The chemical problem at this site was to cover two different surfaces with one small protein. The target, a glutaredoxin family protein from Planctomycetota, presented a stretch of strand carrying arginines, an aspartate and aromatic rings, and beside it a helix with exposed aliphatic side chains. A binder had to accommodate charge, backbone polar groups and nonpolar surface within a short distance of one another. The structures and binding effects described here came from a structure prediction model and are plausible estimates, with no measurement behind them.

Target sequence: MLGFGRSAGRQVEVFSREGCHLCEEVLATLARYRRRHRLEITVHDINSNPVWLENYHDKIPVVRIDGRDRFFGQVDEVLLRRVLDPGS

Starting binder, a 79-residue minibinder: GLSRRQRRDRRRARRMRRIYRRHRRAILRSARRHGLEFLIPLLERLARGEEGTLTPDDADDVEVLETMVEEYVFPELRR

The predicted pose of the binder on its target:
Amino acid sequence: MLGFGRSAGRQVEVFSREGCHLCEEVLATLARYRRRHRLEITVHDINSNPVWLENYHDKIPVVRIDGRDRFFGQVDEVLLRRVLDPGS
Amino acid sequence: GLSRRQRRDRRRARRMRRIYRRHRRAILRSARRHGLEFLIPLLERLARGEEGTLTPDDADDVEVLETMVEEYVFPELRR
Repeated sequence: MLGFGRSAGRQVEVFSREGCHLCEEVLATLARYRRRHRLEITVHDINSNPVWLENYHDKIPVVRIDGRDRFFGQVDEVLLRRVLDPGS
Repeated sequence: GLSRRQRRDRRRARRMRRIYRRHRRAILRSARRHGLEFLIPLLERLARGEEGTLTPDDADDVEVLETMVEEYVFPELRR
């Protein structure tokens, strides 16, 4: 561990599928916070994994942050800011 | 004993429990509307009085729920 004080980035996963306009909107919203919170955004196609398809087909877009599902269907920016900056 | 932060987290959790027990339907509707359905199990844990078992992650989630309530359900609670 380097003790230089730089915080690690946030791992953001968006569960999506082809043609999902709500998923595109969520990605655009997340992009606005990418630099400030060092978001590392990965997009997953739920059709590529049967567990994801079963769990998420009626919930996409699903936003997982640092391994925890945090938003289904949309991302509210007020709530997103609280999630990205807890205790402030 | 409990740290200052742990005492604060428990007070917030107890406050959220009281609000949730009194306004369950409105809070569940708001959680679903704003994409926070994944936090409904935490609300149910709070309703059962389990705030003593909250992890730091749970406490952060209580703050998200508090924000949702103050912004969208009962703005008069913002103080």

In the starting model, binder residues 33 to 38, running from the second helix through a loop into the third, lay along target residues D69 to D76 and reached target L79. The binder's fourth helix met the target's strand arginines R68 and R70 at one end, and the target's helical V78, L79, R82 and V83 further along. Each design was compared with the reference, the best design up to that point, beginning with the starting binder.

F38S, in the binder's third helix, scored above the reference. The phenylalanine had rested against target D69 and R70. The serine instead formed hydrogen bonds to the backbone of those residues and touched target F72. A hydroxyl can satisfy exposed backbone groups on a strand, which may have been worth more than the fit of a rigid ring. This design became the reference.

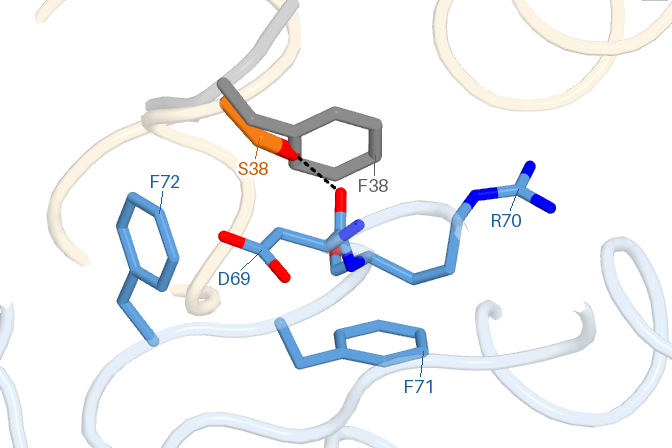
Binder swap F38S beside target D69, R70, F71 and F72, with the old side chain in gray, the new one in orange and target residues in blue. Throughout, dashed lines are the polar contacts of just the one model drawn; the text goes by what most predictions agree on, which may be fewer bonds.

D60Q and M68Q, both in the binder's fourth helix, together weakened the modelled interaction. The glutamines kept the old contacts, position 60 with target P86 and position 68 with target L79, while a salt bridge to target R68 passed from binder D57 to binder D58. Removing an acid near the target's arginines could have been costly, as could placing a polar amide against a leucine. The pair did not separate these possibilities, and neither swap was kept.

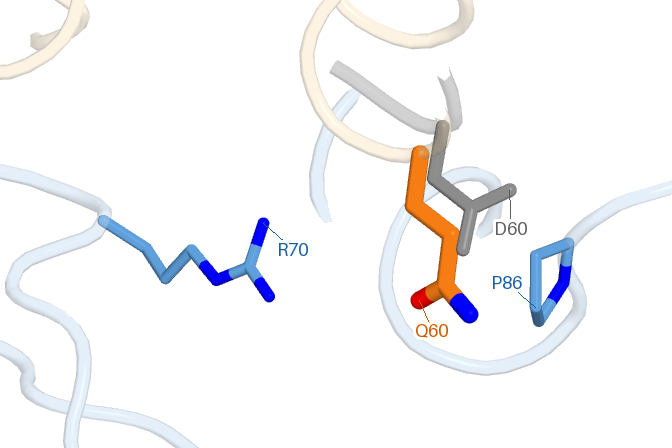
Binder swap D60Q, shown with target R70 and P86.

With D61E and E63L in the same helix, the design scored below the reference. The longer acid at 61 still paired with target R68 and R70, and added packing against R68. Leucine at 63 gave up a hydrogen bond to the backbone of target G87 and lay against target P86. Elsewhere, binder D57 lost its hold on target R68, and binder S38 lost its bond to the target D69 backbone while gaining contact with target R70. The longer acid may have disturbed the arrangement around the arginines, but the leucine could equally have contributed.

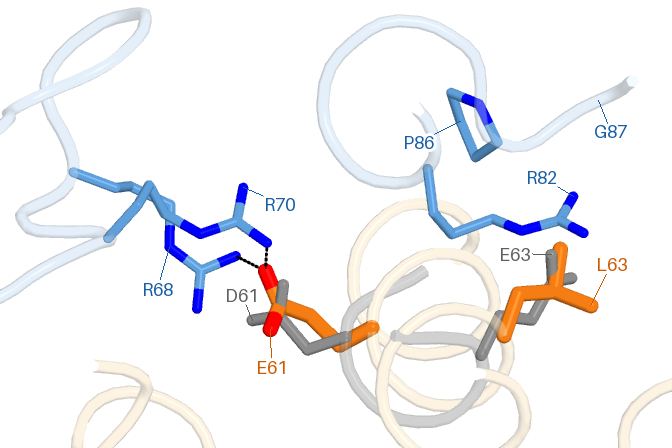
Binder swaps D61E and E63L among target R68, R70, R82, P86 and G87.

D61N, tested alone, made the modelled interaction far weaker. Binder D61 had formed salt bridges with target R68 and R70, and with asparagine there the binder could no longer be placed with confidence. Asparagine is almost the same size and shape as aspartate but carries no charge. The result therefore suggested that the arginines needed a carboxylate at this position, and that a neutral hydrogen-bonding group was no substitute.

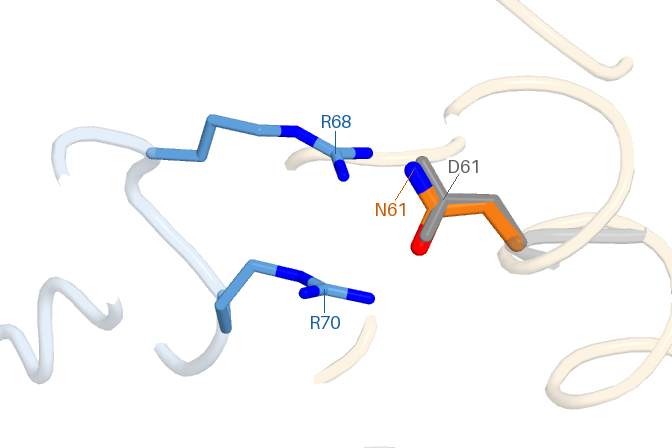
Binder swap D61N, laid onto the earlier design's pose, with target R68 and R70.

S38D scored far below the reference. The binder's serine had bonded to the backbone of target D69 and R70 and touched target F72, whereas the aspartate variant yielded no reliable docking arrangement. A carboxylate cannot donate a hydrogen bond as a hydroxyl can. It would also have put negative charge close to target D69 and against an aromatic ring, a likely source of the loss.

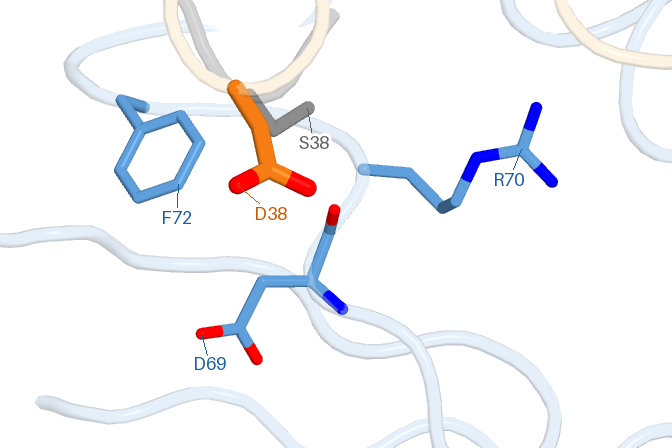
Binder swap S38D near target D69, R70 and F72.

E37K, one position earlier in the third helix, also left the modelled interaction much weaker. Both the glutamate and the lysine lay against target F72, so the contacts did not explain the drop. One possibility was that reversing the charge put another positive group near a site already rich in basic residues. The glutamate was retained.

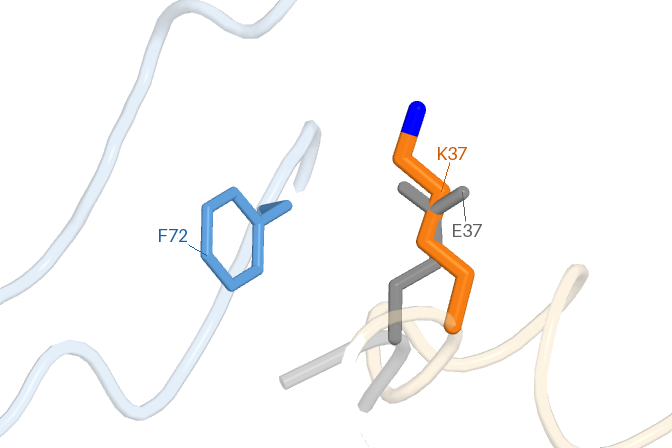
Binder swap E37K next to target F72.

D57E and T67Q, in the binder's fourth helix, gave a design that scored below the reference. Glutamate at 57 still touched target R68 but no longer formed a salt bridge with it, a role taken up by binder D58. Threonine at 67 had packed against target L79 and hydrogen-bonded to target R82. Glutamine preserved these interactions and extended its packing to target V78 and R82. Broader contact thus did not ensure a better design, although the loss could not be assigned to either swap.

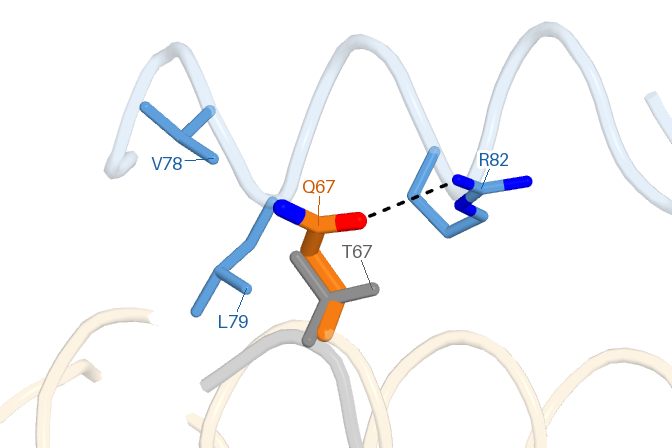
Binder swap T67Q facing target V78, L79 and R82.

D57I scored about level with the reference. The isoleucine remained against target R68 but could not form the aspartate's salt bridge. That ion pair therefore appeared dispensable, or replaceable by nonpolar contact with the arginine. The contrast with D61N was instructive, since acids of the binder that paired with the same arginine differed greatly in their predicted importance. The reference kept D57.

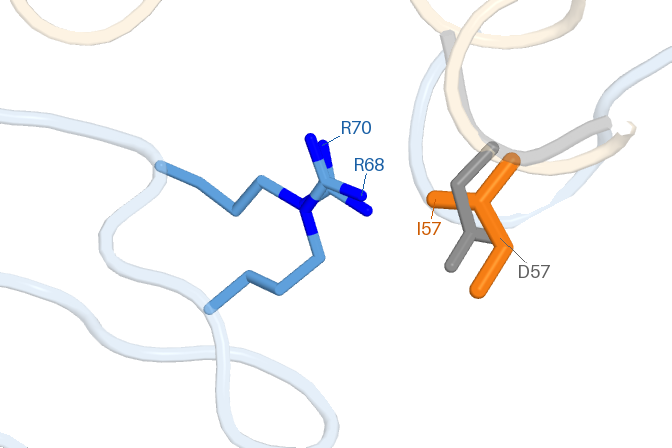
Binder swap D57I with target R68 and R70.

When E63Y and E71D were combined in the fourth helix, the modelled interaction became much weaker. Tyrosine at 63 exchanged the hydrogen bond to the target G87 backbone for one to target R82, and packed against target R82 and P86. At 71, the shorter aspartate only grazed target V78, on which the glutamate had rested. Lost coverage of that valine and poor accommodation of the bulky ring were both plausible causes, and neither was tested separately.

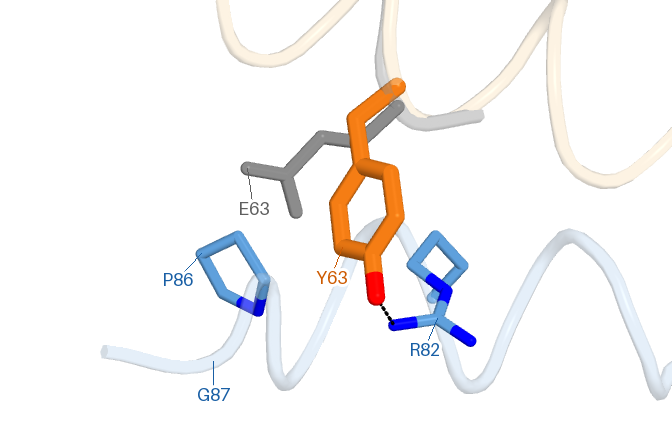
Binder swap E63Y beside target R82, P86 and G87.

G35F, in the loop between the binder's second and third helices, scored below the reference. The backbone hydrogen bond from this position to target F72 survived, and the new ring reached target Q74 and V75. Binder H34 gained packing on target D76, and binder D57 gained a backbone hydrogen bond to target R68. However, binder R33 lost its backbone bond to target Q74, and binder E37 left target F72. Glycine probably allowed a close approach or a loop shape that the ring disturbed.

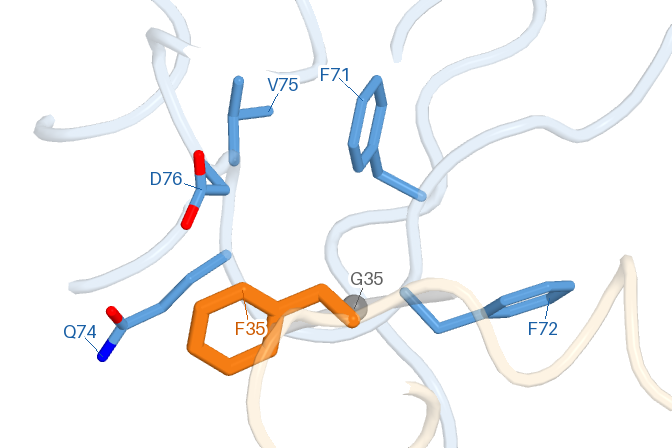
Binder swap G35F with target F71, F72, Q74, V75 and D76.

E63R and M68L, both in the fourth helix, strengthened the modelled interaction. Arginine at 63 hydrogen-bonded to the backbone of target P86, where the glutamate had bonded to that of G87. Leucine at 68 packed against target L79, as the methionine had, and binder S38 lost its bond to the target D69 backbone. Arginine is a good donor for backbone carbonyls, and a branched leucine may have fitted the nonpolar helix face more snugly, but the credit belonged to the pair. Both swaps entered the reference.

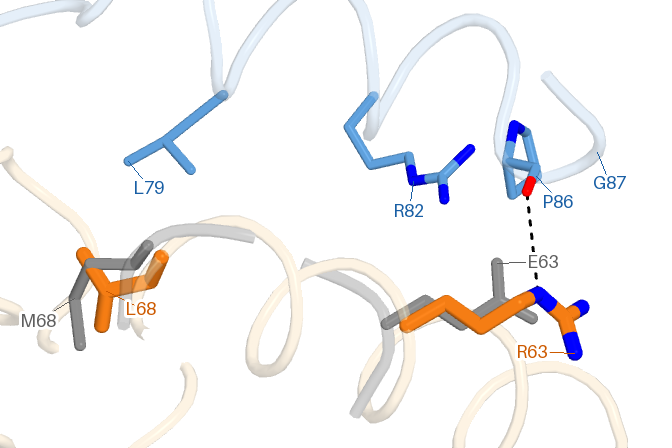
Binder swaps E63R and M68L with target L79, R82, P86 and G87.

V64A, in the middle of that helix, scored far below the new reference. In the starting model the valine had packed against target R82 and V83, and the alanine variant had no dependable position on the target. The swap removed only two methyl groups and left charge unchanged. Its large effect suggested that the valine filled a space against the target helix that alanine was too small to occupy.

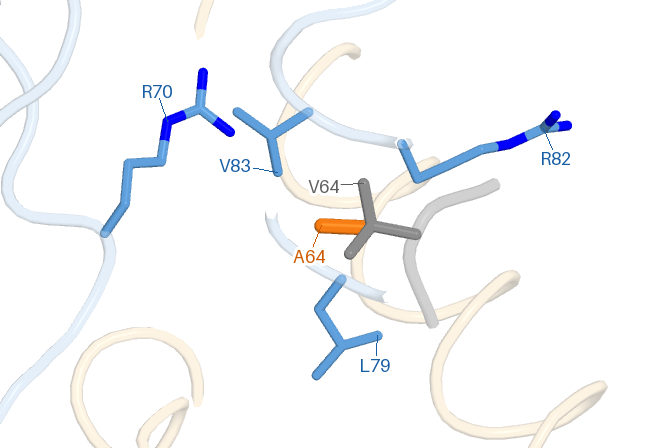
Binder swap V64A among target R70, L79, R82 and V83.

E37D in the third helix, paired with L68M in the fourth, made the modelled interaction weaker. The shorter acid still touched target F72, the restored methionine still met target L79, and binder S38 regained its bond to the target D69 backbone. These contacts offered no clear reason for the decline. It was consistent with a preference for leucine at 68, but the change at 37 prevented a firm conclusion, and both swaps were dropped.

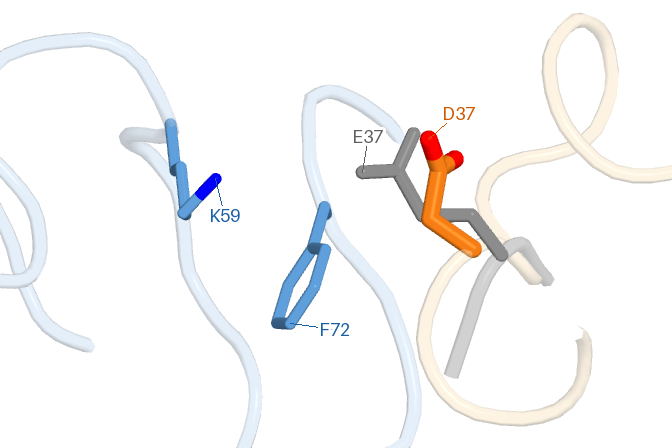
Binder swap E37D, shown with target K59 and F72.

L68K scored far below the reference. The binder's leucine had lain against target L79, and with lysine the model found no convincing placement of the binder. Burying a charged amine against a hydrocarbon side chain costs it its surrounding water, and nearby target R82 may have added repulsion. Together with the earlier designs, this pointed to a nonpolar requirement at binder position 68.

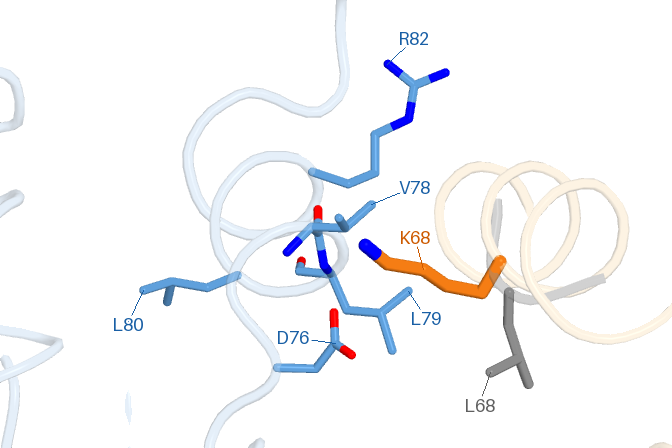
Binder swap L68K, laid onto the earlier design's pose, with target D76, V78, L79, L80 and R82.

S38M, in the third helix, made the modelled interaction far stronger. The serine had bonded to the backbone of target R70 and touched target R70 and F72. Methionine gave up the hydrogen bond but lay along target D69, R70, F71 and F72. Binder D60 also gained salt bridges with target R68 and R70, while binder E37 left target F72 and binder Y72 left target L79. A flexible, uncharged chain could apparently follow this strand better than the rigid phenylalanine and cover more of it than serine, and the new ion pairs may have added to the gain. The swap was carried forward.

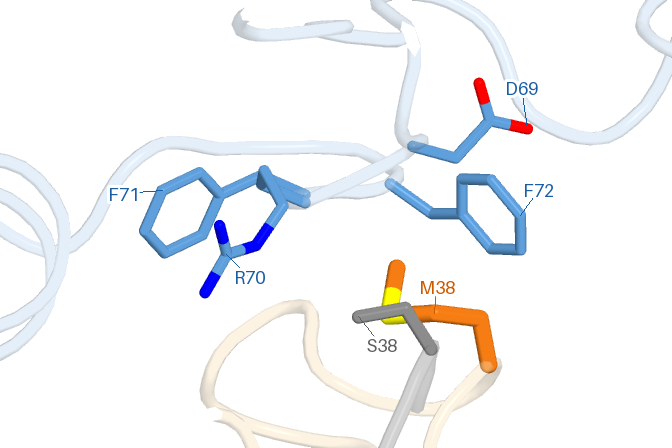
Binder swap S38M along target D69, R70, F71 and F72.

G35W in the loop and Y72M in the fourth helix together scored far below the reference. Binder G35 had shared a backbone hydrogen bond with target F72, and binder Y72 had packed against and hydrogen-bonded to target D76. The double variant could not be docked with any certainty. Tryptophan probably crowded the loop, as phenylalanine seemed to have done, and methionine lacked the hydroxyl that had served target D76. Their separate effects remained unknown.

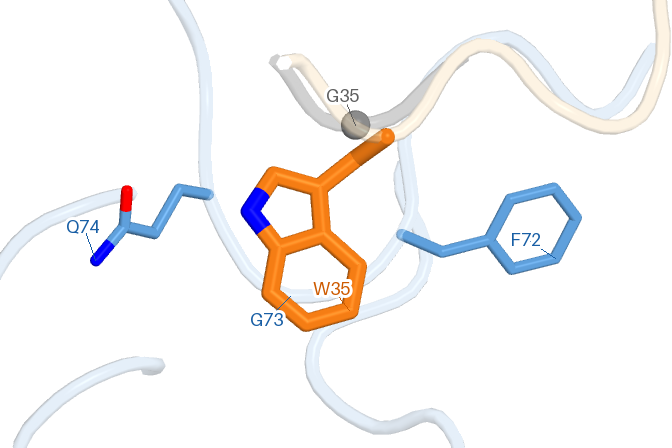
Binder swap G35W near target F72, G73 and Q74.

The best design overall was the one obtained with S38M. It differed from the starting binder by F38M, E63R and M68L, scored far above it, and had a confidently predicted interface.

Final binder sequence: GLSRRQRRDRRRARRMRRIYRRHRRAILRSARRHGLEMLIPLLERLARGEEGTLTPDDADDVRVLETLVEEYVFPELRR

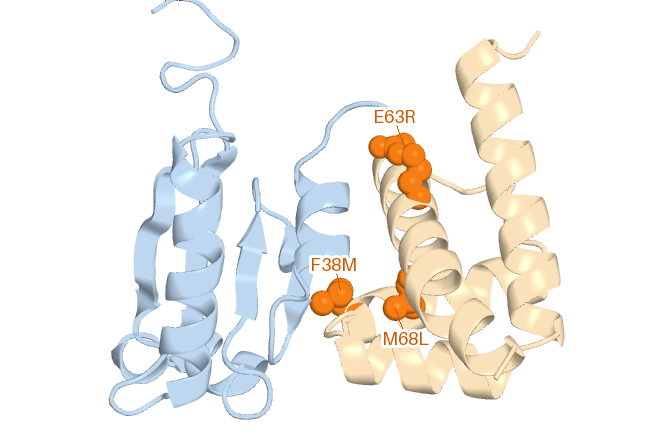
The whole final complex, with the target in pale blue, the binder in pale orange and the side chains that differ from the start as orange spheres.

Taken together, the predictions favored a binder that matched each surface of this target separately. Along the target strand from D69 to F72, they favored a flexible, nonpolar methionine at binder position 38 and a glycine at 35, whose backbone bonded to target F72. Target R68 and R70 called for an acid at binder position 61, supported in the final model by binder D60, whereas the charge at 57 was optional. The target helix was best met by valine at 64 against V83 and leucine at 68 against L79. Binder H34 and Y72 hydrogen-bonded to target D76, and binder L36, T67 and E71 completed the packing, although none of these was varied alone. Arginine at 63 arrived together with the leucine and made no direct contact in the final model, so its own value was uncertain. The predictions argued against neutralizing position 61, shrinking 64, placing bulky rings at 35, and introducing an acid at 38 or a lysine at 37 or 68.